**Interviewer:** How does a binder cover a hydrophobic patch while satisfying the charged side chains around it? That is the problem at this largely helical site on an LpdD-like chaperone-like domain-containing protein from Eubacteriales.

The target is: MPQAEFRYEEEQLKIEIQWMGEDLCIRFYGGDRGHIGSIAMAEPRPSLTGSGQTSATVSVYTYSGHKDDIVASSVAREVAAELNRKCVVIVGIHYDHFTQERLAAVNRIAAQIPVMAEEAYGAIH

The starting minibinder, 84 residues long, is: QSEAQRAKQEIINRFDPKPFYALLVAVYALDEMPDAEIERLVREALAESGVSEAESEEFMAFIREYMALWDAENGGSSRRRRAQ

**Designer:** Every structure and binding effect here is inferred by computation rather than measured. The binder's second helix lays F20, Y21, L24, V27 and Y28 over a target surface that includes I70, V71, F98 and L103. At the edge, binder K8 and D31 form salt bridges with target D69 and K67, respectively.

**Interviewer:** Would K8L with D31I make a stronger or weaker binder?

**Designer:** Weaker, by prediction. Hydrophobic side chains replace the partners of target D69 and K67, and no reliable pose emerges. Leaving those charges unpaired may be costly, though the two mutations cannot be separated.

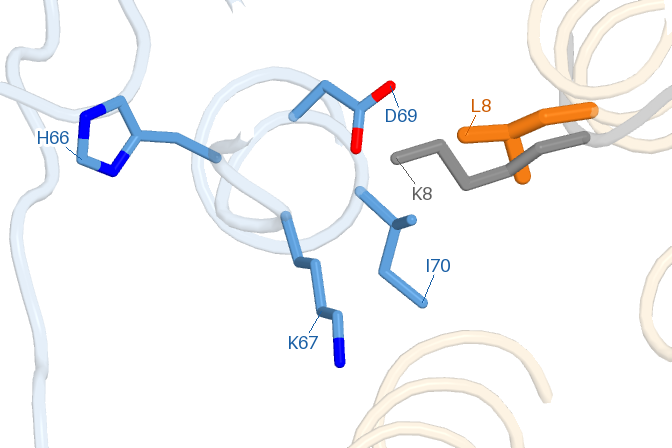
K8L is overlaid on the earlier pose, with the old side chain gray, the new one orange, and target H66, K67, D69 and I70 blue. Each close-up shows one of several predicted models, with close polar atoms joined by dashes; the text goes by what most predictions agree on, which may be fewer bonds.

**Interviewer:** Does it bind better with Y21T and L23R?

**Designer:** No, it is predicted to bind worse. On helix 2, Y21 rests against target L103 and N107, while L23 grazes target I70. Threonine offers less surface and arginine brings charge near a hydrophobic residue, but without a dependable pose these explanations are tentative.

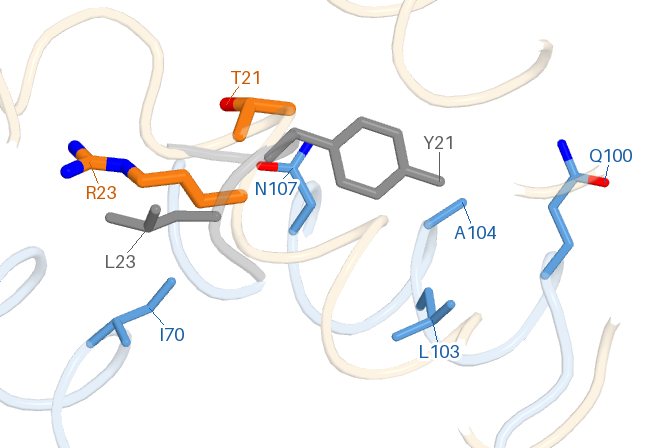
Y21T and L23R are overlaid on the earlier pose near target I70, L103 and N107.

**Interviewer:** Which way do I12M and V27A shift affinity?

**Designer:** Neither way; computed affinity is about the same. On helix 1, methionine keeps target I70 and adds S73, while alanine on helix 2 keeps I70 but loses K67. The pose shifts, and binder N13 gains a hydrogen bond to target R77. Gains may offset losses.

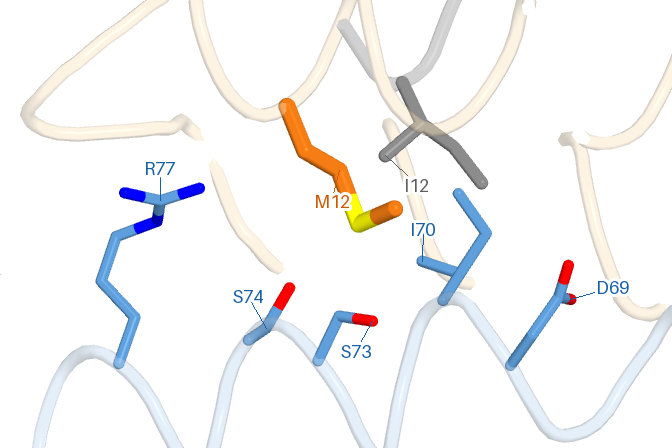
I12M is shown with target I70, S73 and R77.

**Interviewer:** What would you expect from D31L alone?

**Designer:** Expect much weaker binding. Leucine cannot replace the salt bridge from helix 2 to target K67, and the binder has no convincing placement. A hydrophobic group probably suits this charged edge poorly.

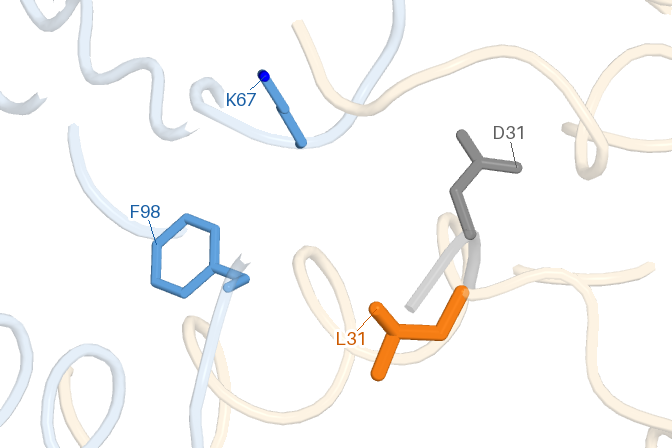
D31L is shown beside target K67 and F98.

**Interviewer:** Is the binder stronger or weaker with P17E?

**Designer:** Neither; the prediction is comparable. Early in helix 2, proline's packing against target R77 becomes a salt bridge. The pose shifts, binder E44 gains a hydrogen bond to target Q100, and binder D31 loses its bridge. That bridge therefore seems exchangeable, and its loss may not fully explain D31L. The starting sequence remains the working design.

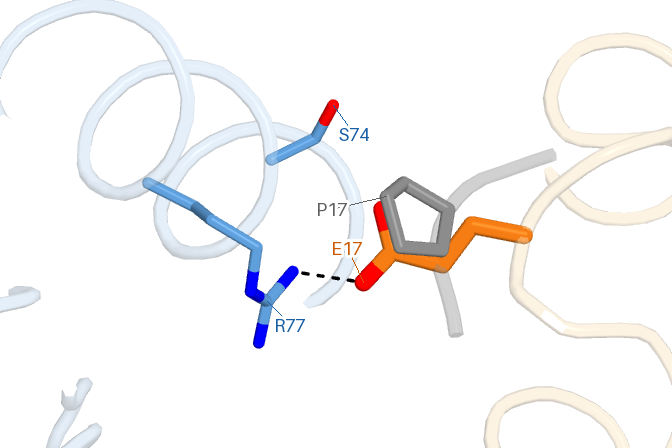
P17E is shown with target S74 and R77.

**Interviewer:** Do Q9R and A29L improve binding?

**Designer:** Yes, predicted binding improves, and both enter the working design. A29 on helix 2 only brushes target L103, whereas leucine packs against F98, T99 and L103. On helix 1, Q9 has no stable contact, and arginine just reaches target V60. Added hydrophobic packing is a plausible cause, but the mutations come together and the pose shifts, with binder V27 and Y28 gaining hydrogen bonds to target K67.

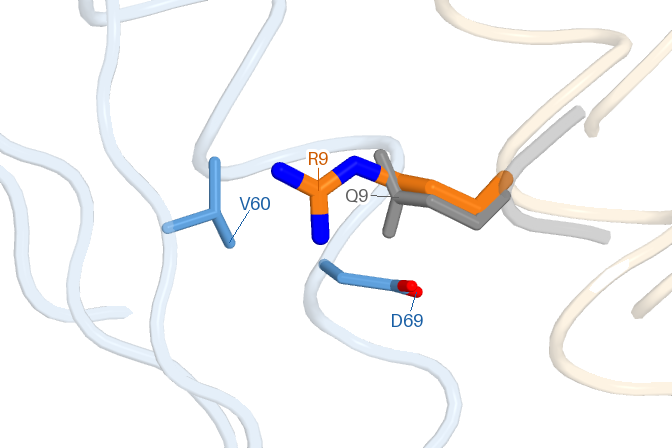
Q9R is shown near target V60 and D69.

**Interviewer:** In which direction does E10L move affinity?

**Designer:** Neither; it is predicted to stay about level. This helix 1 position makes no lasting target contact with either side chain. Binder L24 and V25 lose packing on target L103 without evident cost, and E10 stays.

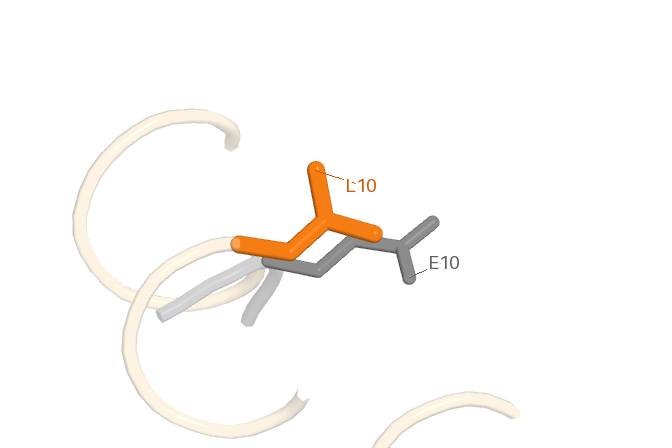
E10L is shown with no target residue close enough to draw.

**Interviewer:** What should I expect from R9Q with M33E?

**Designer:** Expect far weaker binding. R9 only skims target V60, and M33, in a loop, has no steady partner, yet the variant lacks a credible pose. Those contacts don't explain the drop. Both mutations make the binder more negative, which might matter near the target's acidic residues.

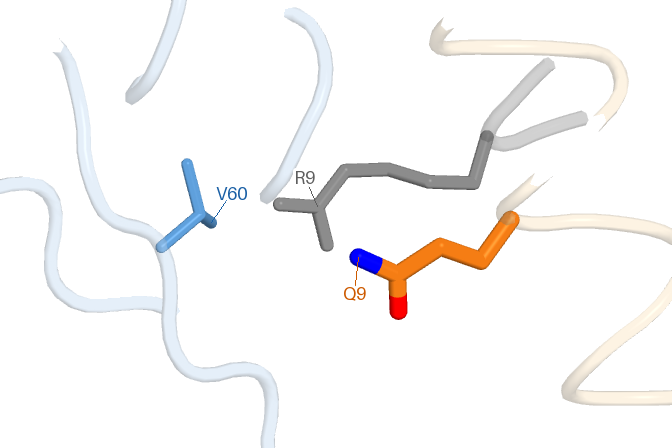
R9Q is overlaid on the earlier pose near target V60.

**Interviewer:** Would you call I12G stronger or weaker?

**Designer:** Neither; modelled binding is comparable. Glycine gives up isoleucine's packing on target D69 and I70, while binder Y28 picks up target V71. The side chain at position 12 seems dispensable here, though the working design keeps it.

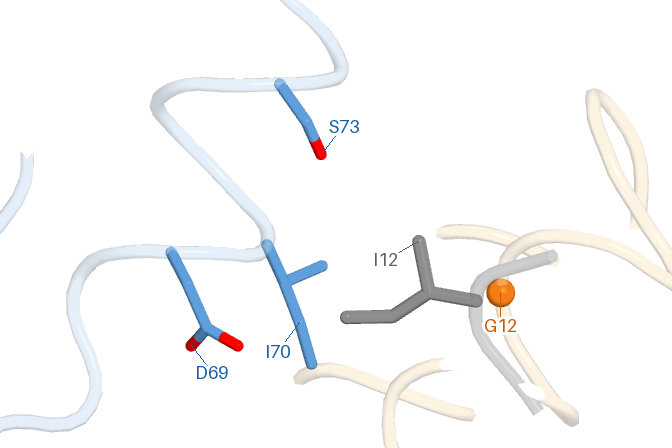
I12G is shown with target D69, I70 and S73.

**Interviewer:** Does the binder do better with P19F?

**Designer:** Yes, it is predicted to bind better, and F19 joins the working design. Neither residue makes steady contact with the target. Elsewhere, the backbone of binder I12 gains a hydrogen bond to target R77, binder D16 loses its bridge to R77, and binder L24 replaces F20 against target V71. Removing a proline may let helix 2 settle differently, but the contacts give no clear cause.

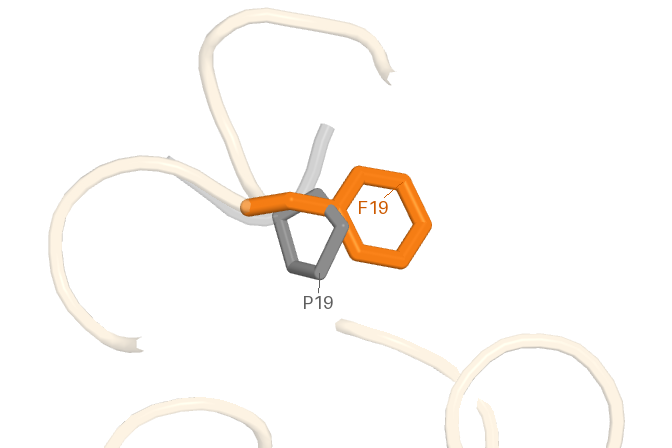
P19F is shown with no target residue near enough to draw.

**Interviewer:** Predict how L24Y shifts affinity.

**Designer:** Sharply downward, by computation. In the middle of helix 2, leucine lies against target I70 and V71. Tyrosine keeps both and adds L103, so more contact need not mean a better fit. Its ring and hydroxyl may be hard to accommodate in this hydrophobic spot.

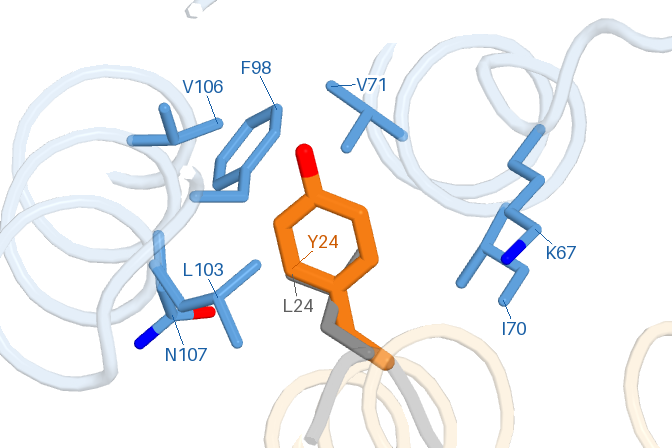
L24Y is shown among target I70, V71, L103 and N107.

**Interviewer:** What would you expect from F20W with Y21H?

**Designer:** Expect much weaker binding. Binder F20 covers target I70 and S74, while tryptophan lies on S74 and R77. Binder Y21 covers target L103, A104 and N107, while histidine keeps only N107, adding a hydrogen bond. Both lose hydrophobic partners, so either could be responsible.

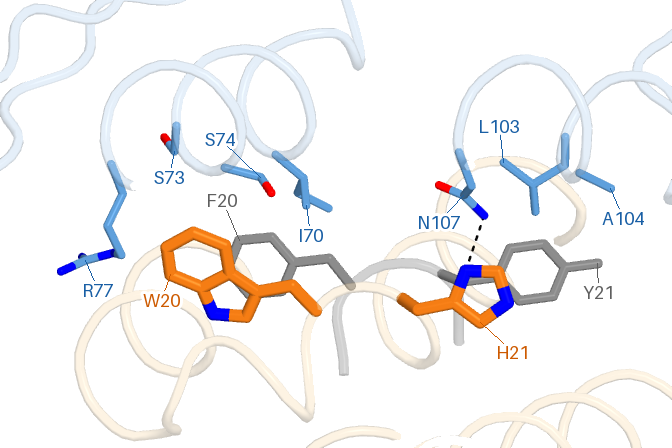
F20W and Y21H are shown with target I70, S74, R77, L103 and N107.

**Interviewer:** Stronger or weaker with P17E and Y28D?

**Designer:** Far weaker, in the prediction. Binder Y28 packs against target K67, F98 and L103 and hydrogen-bonds to K67's backbone. Aspartate forms a salt bridge with K67 but loses F98 and that hydrogen bond. Binder E17 loses proline's contact with target R77 and sits near the like charge of E78. Since P17E was neutral earlier, I suspect the missing ring, although the glutamate's surroundings differ here.

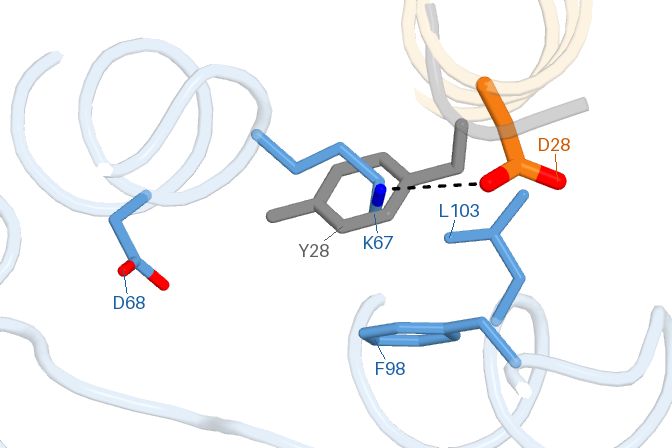
Y28D is shown with target K67, D68, F98 and L103.

**Interviewer:** Is binding better with R9L and L24F?

**Designer:** No, it is computed to be far worse. L9 packs on target V60, which arginine only grazes, and F24 adds target V106 and N107 to I70 and V71. An aromatic ring at position 24 may again be too bulky, but this trial also removes the charge at position 9.

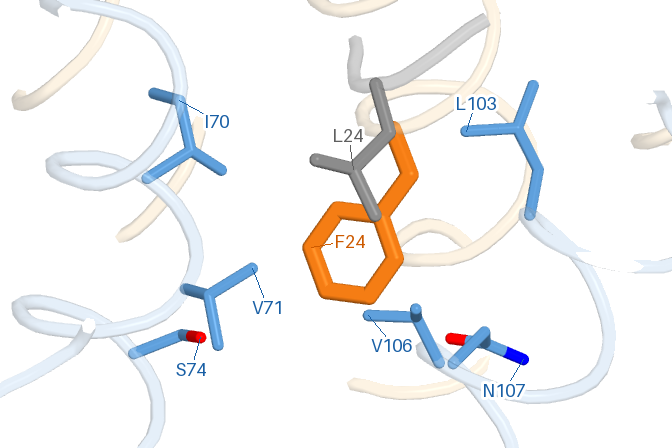
L24F is shown among target I70, V71, V106 and N107.

**Interviewer:** Where does affinity go with L23E and Y28Q?

**Designer:** Steeply down, the prediction says. L23E puts a charge where leucine meets target I70, and Y28Q removes the ring lying against target F98 and L103. No trustworthy pose results, so lost hydrophobic coverage is only a likely explanation.

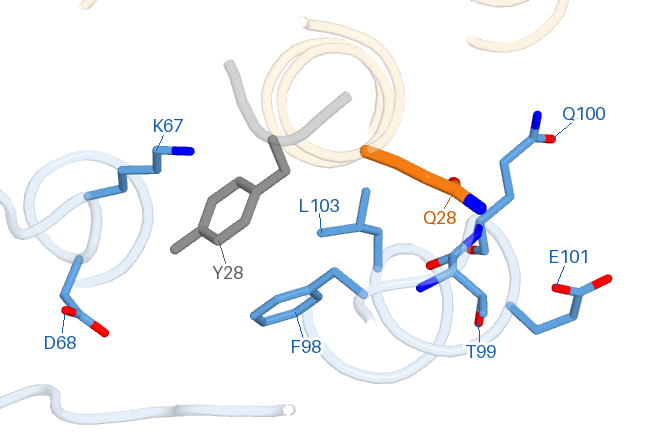
Y28Q is overlaid on the earlier pose near target K67, F98 and L103.

**Interviewer:** What do you expect when L24F is paired with D16A?

**Designer:** Expect far weaker binding. In the binder's loop, alanine loses aspartate's faint contact with target R77. F24 adds target L103 and N107, and the backbone hydrogen bond from binder I12 to R77 disappears. L24F is never isolated, but all three variants with a ring here fare badly, suggesting a size or shape limit.

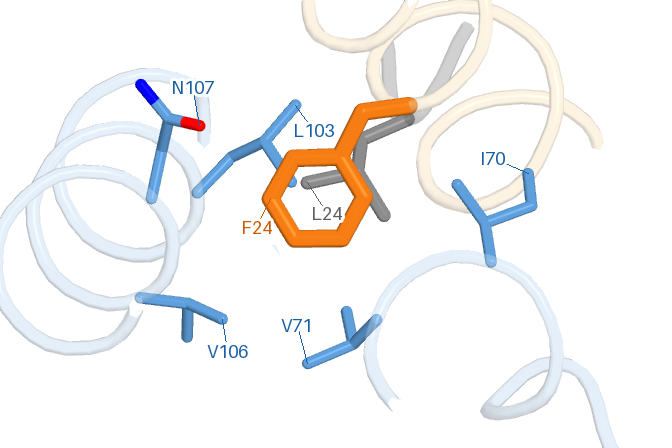
L24F is shown with target I70, V71, L103 and N107.

**Interviewer:** Would V27R give a stronger or weaker binder?

**Designer:** A much weaker one, as modelled. Arginine still lies against target K67 and I70, but valine's backbone hydrogen bond to K67 is gone. Binder L24 also leaves target I70 and V71, although F20 gains contacts. The long, positive side chain beside a lysine may unsettle the helix's seating.

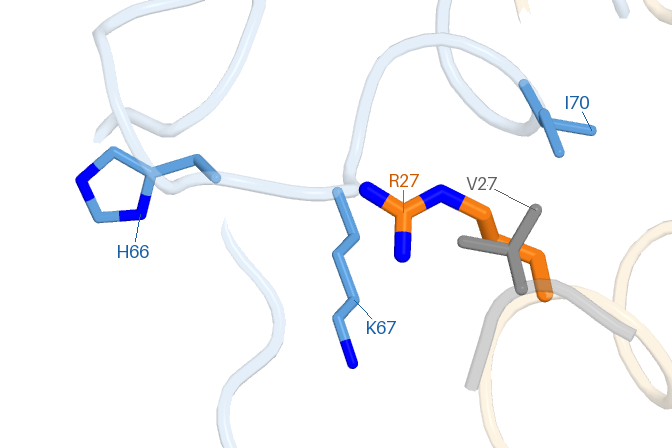
V27R is shown beside target H66, K67 and I70.

**Interviewer:** Does V27D with L41T bind better?

**Designer:** No, predicted binding is worse. Aspartate keeps the backbone hydrogen bond to target K67 but approaches the negative target D69. On helix 3, threonine scarcely reaches target Q100, where leucine packs. Repulsion and lost packing could both contribute, and the working design is unchanged.

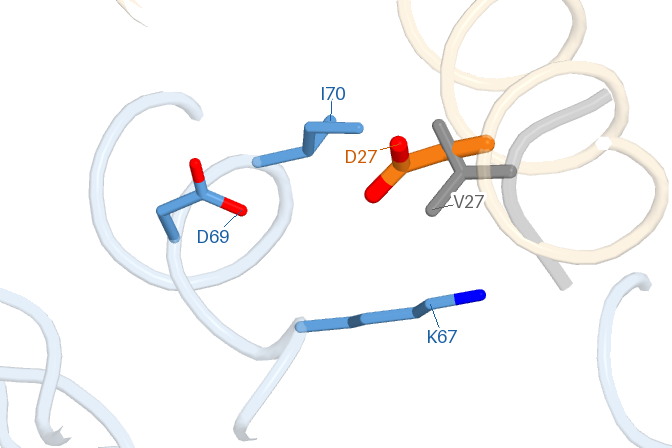
V27D is shown with target K67, D69 and I70.

**Interviewer:** Which way does affinity move with I12M and P17E together?

**Designer:** Upward, by prediction, and both are kept. M12 retains packing on target D69 and I70 but loses the backbone hydrogen bond to R77. Where proline only packs on target R77 and E78, E17 forms a salt bridge with R77 and a hydrogen bond with S74, perhaps outweighing repulsion from E78. Binder Q5 also gains a hydrogen bond to target D69. Neither mutation gave an improvement in earlier trials, so the benefit may depend on their pairing or on the other retained mutations.

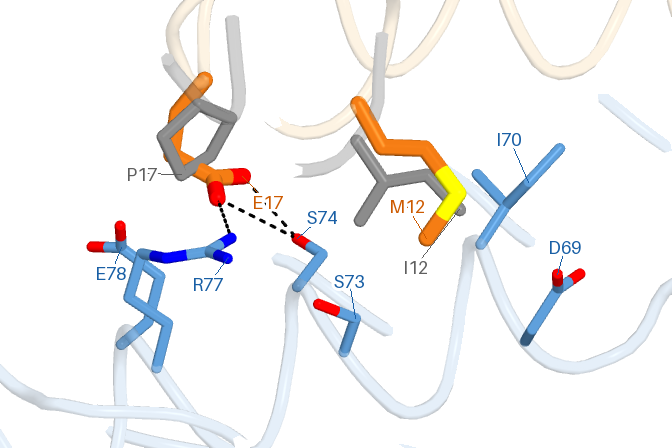
I12M and P17E are shown with target D69, I70, S74, R77 and E78.

**Interviewer:** Which design is best overall?

**Designer:** The one carrying Q9R, I12M, P17E, P19F and A29L. It is predicted to bind far better than the start, with a confidently modelled interface.

Its sequence is: QSEAQRAKREIMNRFDEKFFYALLVAVYLLDEMPDAEIERLVREALAESGVSEAESEEFMAFIREYMALWDAENGGSSRRRRAQ

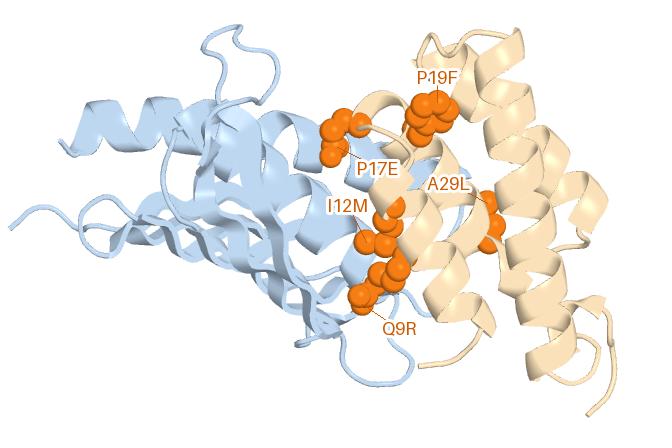
The final complex shows the target in pale blue and the binder in pale orange, with side chains that differ from the start as orange spheres.

**Interviewer:** What does this target want from a binder?

**Designer:** The predictions favor a hydrophobic helix face with carefully sized side chains. Binder F20 and Y21 lay aromatic rings over the target surface around I70, V71, L103 and N107, while binder Y28 and L29 cover target F98 and L103. Between them, leucine suits position 24, and a small, uncharged residue suits 27.

Around that face, they favor complementary polar groups: binder K8 and R9 against target D69, binder D31 against target K67, and, in the final setting, binder E17 against target R77 and S74. Phenylalanine is preferred to proline at binder position 19, even without direct contact.

They argue against aromatic bulk at 24, charge at 27 and a hydrophobic replacement at 31. On the less direct evidence of paired mutations, they also disfavor charge at 23 and smaller polar residues at 21 or 28.